Client: The target is the phenylalanine--tRNA ligase beta subunit from Salmonella enterica I.

Target sequence: MVVRWCLNWNGISSQTVSCRRRGEISRFPANRRDIAVVVAENVPAADILSECKKVGVNQVVGVNLFDVYRGKGVAEGYKSLAISLILQDTNRTLEEEEIAATVAKCVEALKERFQASLRD

Starting minibinder: SEFRNPEAELPNLFWRLGLYDPEQGRIRLSEAERRRLLDRAAEEVRRGYPEAERERMLAAYRERVASIDPARMLEVLRVQAELERDEIERALQ

Structure prediction before any mutation:
């Protein structure tokens, strides 16, 4: 997942932004935690993902949206976003408590800034 | 890799197989592309799961690939592309 943002549809199409990725690749395990948050429809999903990435700097190396749901259990005018947080450190293996604390920090930031609620 | 939740992995498979065009904002999801998704999922399941769990996980991938809502998947992929484009633009400044 380290270099995802340079892909295009068929690999031969020109791109408007040249992909230049020159960062450290970690030798330590990545950890994934999935969350689902409910936000008002007018909150851009990209802002939610960006906030997680910003809050989790140095430990959250990937933030992946994998579903947007508007069916049963989600009030009209709202949407549920299913998000994977990929956590990793280039210098060490992350402890479980540290992973949980980072995820909690992301969730709290979303609640505070976007009035998000966590969906179980 | 971390091939544990079919729902979470499907957008990544679209990216890896070139089934989403971020410039045009379109996906390809014919029967041929669904087969490619399943073939790749089978390869990853074989690598990432113990023998006892493989058939169960393959069945889960078959169900998820058959039930992909193209509009929901496209919405997901467009958001991911927007975030990554913004990060690239910030890095270039």
């Amino acid at each position: 997942m380290v270099v995802r943002w340079c892909l295009n549809w068929n690999g031969i199409s020109s791109q408007t932004v040249s992909c230049r990725r020159r960062g450290e690749i970690s030798r330590f395990p990545a950890n994934r935690r999935d969350i689902a948050v409910v936000v008002a429809e007018n909150v851009p999903a990209a802002d939610i993902l960006s906030e997680c990435k910003k809050v989790g700097v140095n430990q959250v190396v990937g933030v992946n949206l994998f579903d947007v749901y508007r069916g049963k259990g989600v009030a009209e005018g709202y949407k549920s976003l299913a998000i994977s947080l990929i956590l990793q450190d280039t210098n060490r293996t992350l402890e479980e408590e540290e992973i949980a604390a980072t995820v909690a920090k992301c969730v709290e930031a979303l609640k505070e800034r976007f009035q998000a609620s966590l969906r179980d | 890799s971390e091939f544990r939740n079919p729902e979470a992995e499907l957008p990544n498979l679209f990216w890896r197989l070139g089934l989403y065009d971020p410039e045009q904002g379109r996906i390809r999801l014919s029967e041929a592309e669904r087969r490619r998704l399943l073939d790749r999922a089978a390869e990853e399941v074989r690598r990432g799961y113990p023998e006892a769990e493989r058939e169960r996980m393959l069945a889960a991938y078959r169900e998820r690939v058959a039930s992909i809502d193209p509009a929901r998947m496209l919405e997901v992929l467009r958001v991911q592309a927007e975030l990554e484009r913004d990060e690239i633009e910030r890095a270039l400044q």

Consultant: Every structure and outcome here is a computed prediction, untested by experiment.

Client: What happens with R4K and L92V in the binder?

Consultant: The modelled interaction is about as strong as before. Loop residue Arg4 only grazes target Arg32, whereas lysine rests against it. In helix 4, Val92 reaches target Val17, where leucine had no lasting partner. The binder also shifts, bringing its Glu75 near the like-charged target Glu41, which may offset those gains. The starting design remains the current lead.

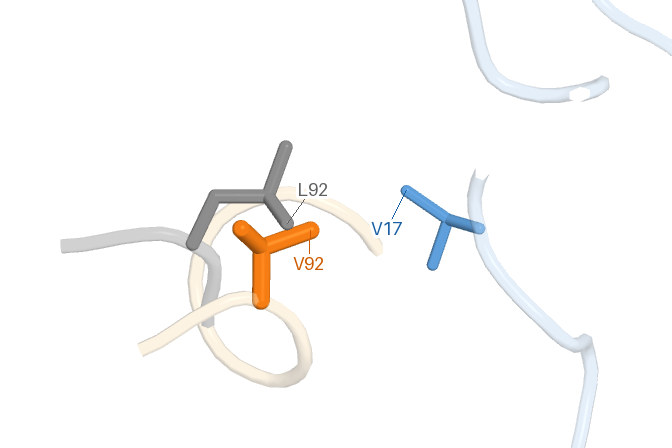
L92V near target Val17, with the old binder laid onto the new pose, the old side chain gray, the new one orange and target residues blue. Throughout, dashed lines are the polar contacts of just the one model drawn; the text follows the consensus of the predictions, so the two can differ.

Client: What about E89R, in helix 4?

Consultant: Predicted strength hardly changes. The pose moves, but neither side chain holds on to the target, which probably explains why reversing the charge matters so little. The swap is dropped.

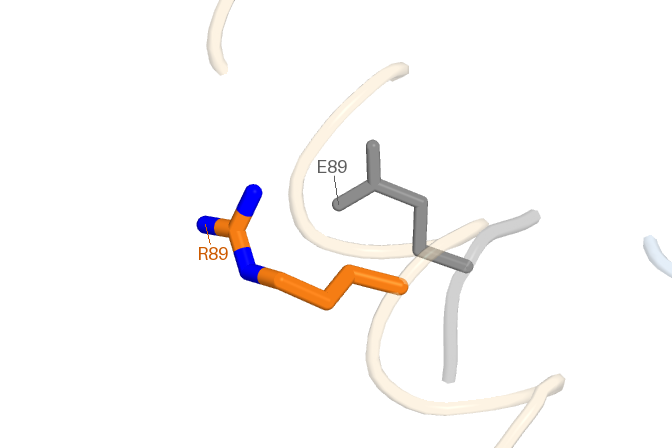
E89R, with no target residue close enough to draw.

Client: And Y20F, in a loop?

Consultant: It leaves the modelled interaction essentially level, so it is not kept. Tyrosine brushes target Trp9, and phenylalanine, lacking the hydroxyl, loses that touch as the pose shifts. Binder Glu75 again approaches target Glu41. Neither change appears to count for much.

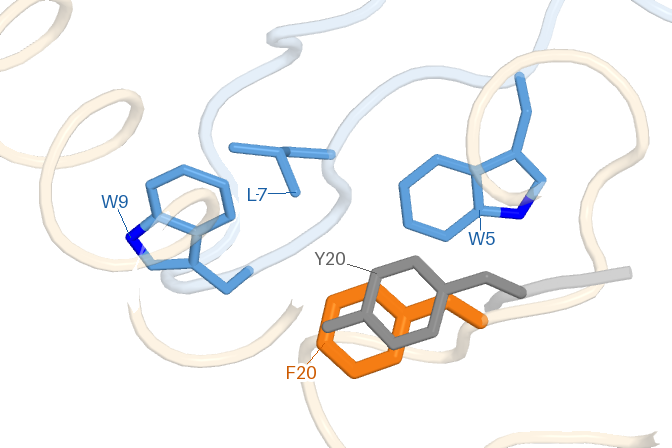
Y20F with target Trp5, Leu7 and Trp9.

Client: How does D21L, next door, fare?

Consultant: There is no real change in predicted strength. The binder repositions, but neither aspartate nor leucine makes steady contact, so the added hydrophobic surface seems to go unused. Asp21 stays.

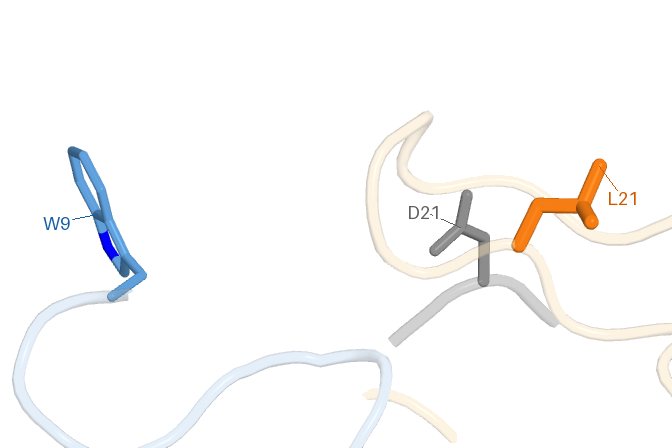
D21L with target Trp9.

Client: What comes of E2Y with E75Q?

Consultant: The modelled interaction gets much weaker, and both are discarded. In the current lead, loop residue Glu2 has a backbone hydrogen bond with target Arg32, while Glu75 in helix 4 lies against target Val68 and forms a salt bridge with Arg70. The variant has no reliable placement. Glutamine cannot supply that bridge's charge, but the tyrosine could also be responsible.

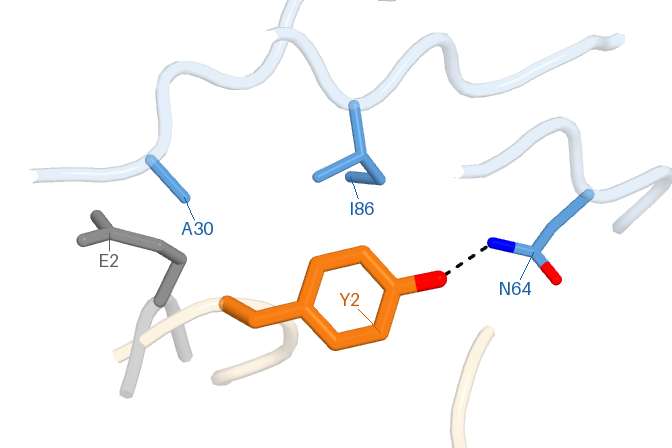
E2Y with target Ala30, Asn64 and Ile86.

Client: What does R72Y do in helix 4?

Consultant: It makes the modelled interaction far weaker. Arg72 forms a salt bridge with target Asp67 and a hydrogen bond to the backbone of Val68. With tyrosine, no trustworthy pose emerges. A stiff, neutral ring presumably cannot replace a flexible, positive chain at this acidic spot, so arginine stays.

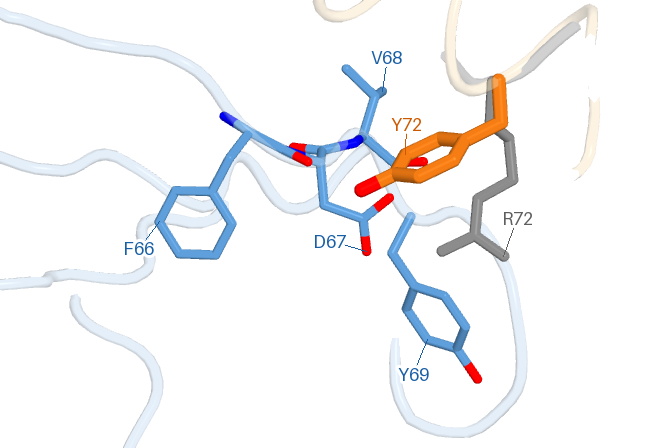
R72Y laid onto the earlier pose, with target Phe66, Asp67, Val68 and Tyr69.

Client: And R72Y together with I88T?

Consultant: Again the modelled interaction is much weaker than the current lead's, and neither is kept. Ile88, also in helix 4, has no regular target partner, and the variant's position is uncertain. Removing the arginine that pairs with target Asp67 is probably enough to explain this, and threonine brings no rescue.

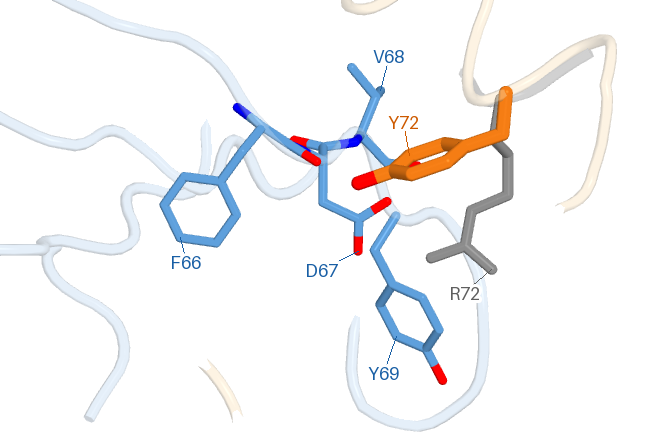
R72Y from the paired swap, laid onto the earlier pose, with target Phe66 through Tyr69.

Client: How about A8L with D21Y?

Consultant: The modelled interaction weakens sharply, so both go. Ala8 in helix 1 sits against target Phe66, while Asp21 lacks steady contact. Leucine may crowd a space suited to a methyl group, but with no dependable pose and two swaps at once, that is conjecture.

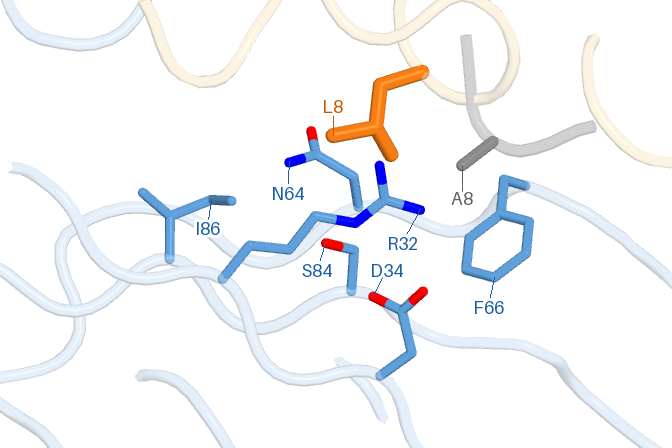
A8L with target Arg32, Asp34, Asn64, Phe66, Ser84 and Ile86.

Client: What follows from E2F and D21E, both in loops?

Consultant: A weaker modelled interaction, and the current lead stands. Phe2 loses the backbone hydrogen bond with target Arg32 and finds no replacement, while position 21 stays unengaged. The shifted binder lays its Arg16 on target Val3, apparently without making up the loss. Position 2 is the likelier cause, though it is not isolated.

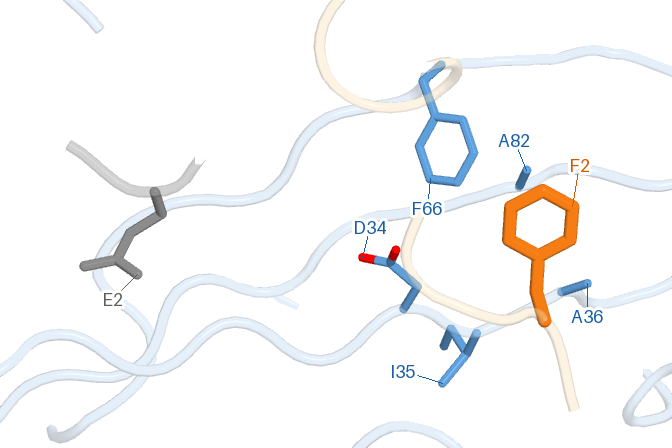
E2F, the old binder laid onto the new pose, with target Asp34, Ile35, Ala36, Phe66 and Ala82.

Client: What about E7Q, in helix 1?

Consultant: The modelled interaction gets stronger. Glutamate already lies against target Phe66. As the pose adjusts, glutamine keeps that contact and adds a hydrogen bond to target Asp67. This likely helps because a neutral amide can donate a hydrogen bond to aspartate, whereas another acid would repel it. The E7Q design becomes the current lead.

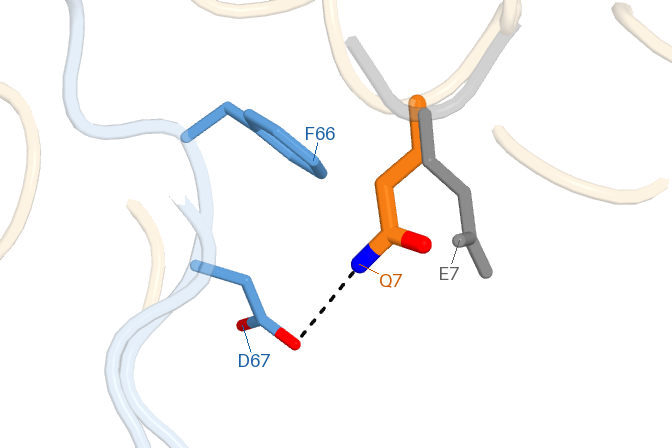
E7Q with target Phe66 and Asp67.

Client: What does E89R do on this background?

Consultant: Predicted strength stays about where it is. Despite some movement of the binder, position 89 again has no lasting contact with either charge. Only E7Q carries forward.

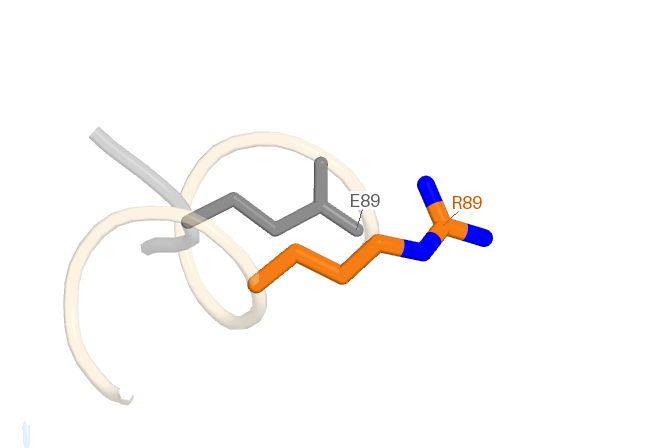
E89R on the E7Q design, with no target residue near enough to show.

Client: And R72K with E87K, both in helix 4?

Consultant: Together they weaken the modelled interaction and are set aside. In the shifted pose, Lys72 preserves the salt bridge to target Asp67 and the hydrogen bond to Val68's backbone. Lys87, however, gives up glutamate's salt bridge with target Lys53 and only skims Asn8. That points toward the charge reversal, though this round cannot separate the two.

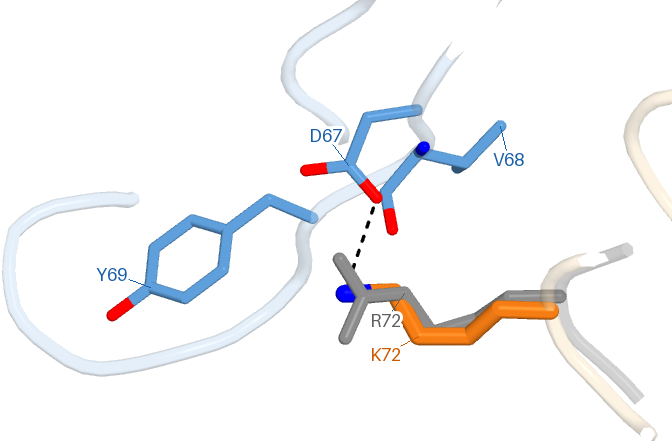
R72K from the paired swap, with target Asp67, Val68 and Tyr69.

Client: How does E9G, in helix 1, turn out?

Consultant: The modelled interaction gets weaker, so Glu9 stays. Its salt bridge with target Arg32 disappears, glycine touches nothing steadily, and the pose moves. Glycine also tends to loosen helices, so the lost bridge need not be the cause.

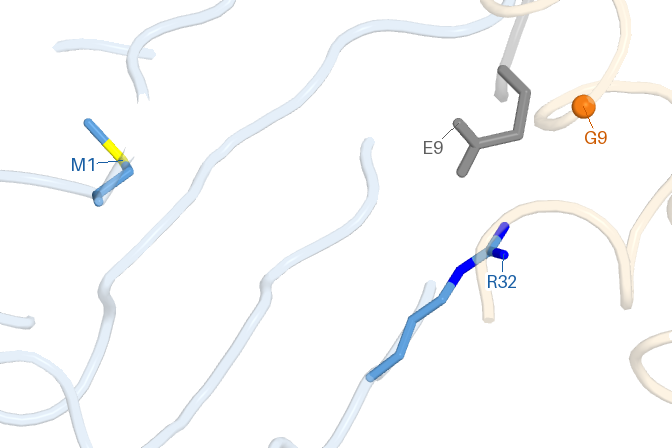
E9G with target Met1 and Arg32.

Client: What about R72K alone?

Consultant: The modelled interaction holds about even. Lysine keeps both links to target Asp67 and Val68, and a shift brings binder Val79 onto target Leu49 and binder Leu83 onto target Ser50. Either positive side chain seems to serve, which implicates E87K in the earlier pair. The current lead keeps its arginine.

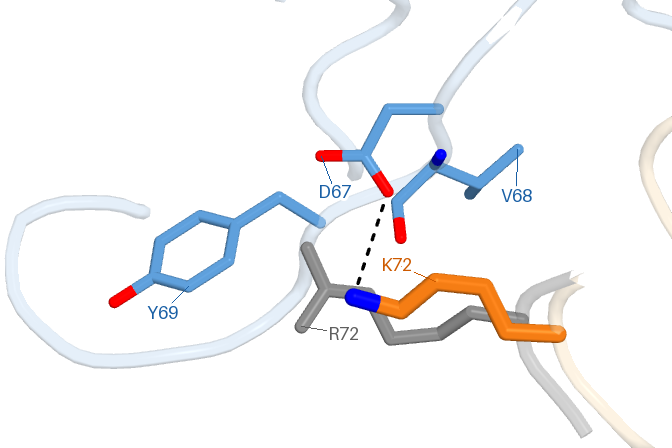
R72K alone, with target Asp67, Val68 and Tyr69.

Client: And E9R?

Consultant: It makes little difference to predicted strength and is not adopted. The pose shifts, and arginine, like glycine, loses the bridge to target Arg32 without gaining a partner. That bridge therefore looks dispensable. Glycine's cost more plausibly comes from helix flexibility, since glutamate and arginine both suit helices.

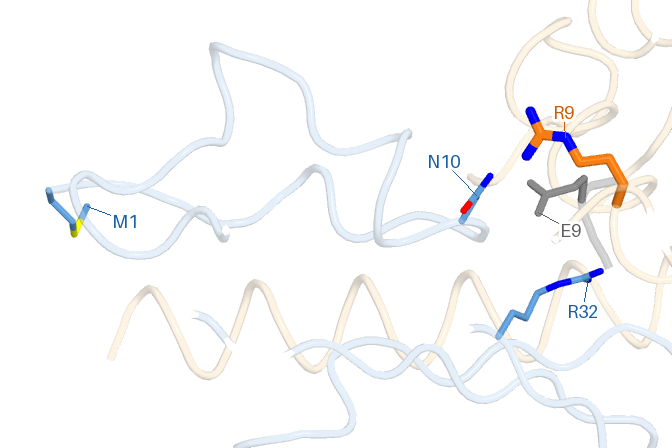
E9R with target Met1, Asn10 and Arg32.

Client: What happens with P22E and E23M?

Consultant: The modelled interaction becomes far weaker, and both are dropped. Neither original loop residue has a steady target partner, and the variant cannot be placed with confidence, so contacts offer no explanation. Losing proline might alter the loop's shape, but neither swap is examined alone.

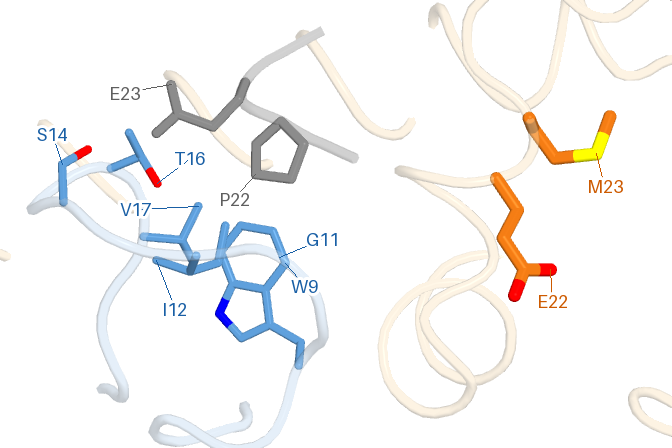
P22E and E23M laid onto the earlier pose, with target Trp9, Gly11, Ile12, Ser14, Thr16 and Val17.

Client: What about V76T with L83F, in helix 4?

Consultant: The modelled interaction gets much stronger, and both swaps join the current lead. Val76 lies against target Leu65, Phe66 and Asp67, and the similarly sized but more polar threonine keeps the first two. Leu83 rests on target Leu49, while phenylalanine also reaches Ser50, Lys53 and Val63. The binder resettles, with its Arg72 now against target Tyr69 and its Glu87 no longer bridging to target Lys53. The broad ring plausibly covers this patch better, but neither swap can take sole credit.

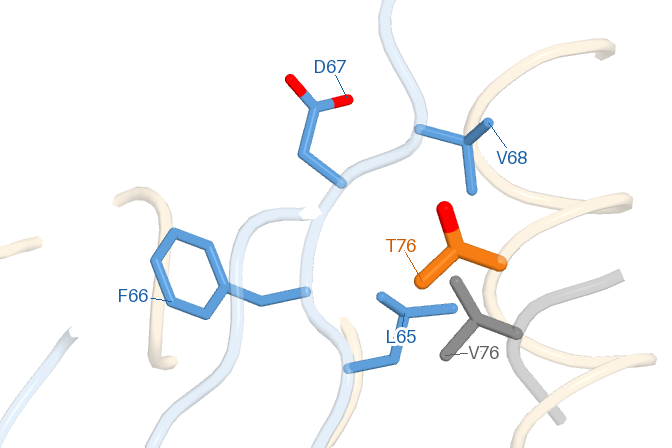
V76T with target Leu65, Phe66, Asp67 and Val68.

Client: Which design is best overall?

Consultant: The one carrying E7Q, V76T and L83F. Its interface is confidently predicted, and its modelled interaction is much stronger than the starting design's.

Final sequence: SEFRNPQAELPNLFWRLGLYDPEQGRIRLSEAERRRLLDRAAEEVRRGYPEAERERMLAAYRERVASIDPARMLETLRVQAEFERDEIERALQ

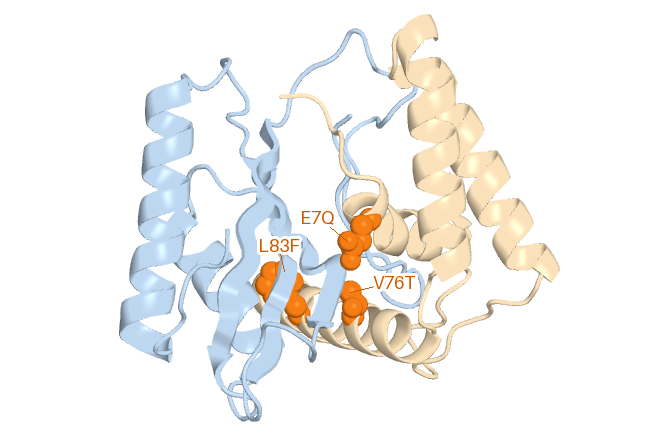
The whole final complex, with the target pale blue, the binder pale orange and side chains that differ from the start as orange spheres.

Client: So what does this target want from a binder?

Consultant: The predictions favor helices 1 and 4 meeting around the target strand from Val63 to Tyr69. Binder Gln7, the small Ala8, Pro11 and Thr76 surround target Phe66. Target Asp67 suits a neutral hydrogen bond donor at binder position 7 and a positive side chain at 72. Binder Glu75 supplies an acid for target Arg70, and the amide of binder Gln80 bonds to the backbone of target Val63 and Leu65.

The neighboring target helix takes hydrophobic side chains: binder Val79 against Ala45 and Ala46, and, in the favored pair with Thr76, an aromatic at 83 against Leu49, Ser50 and Lys53. Binder Trp15 and Glu84 cover target Trp5 and Leu7.

The predictions argue against tyrosine at binder position 72, glycine at 9 and probably lysine at 87, even though the salt bridge there proves expendable. Aromatics at 2, neutralizing 75, enlarging 8 and altering 22 and 23 deserve caution, though that evidence comes only from paired swaps. Single swaps at 20, 21 and 89, which find no steady target partner, bring no predicted gain.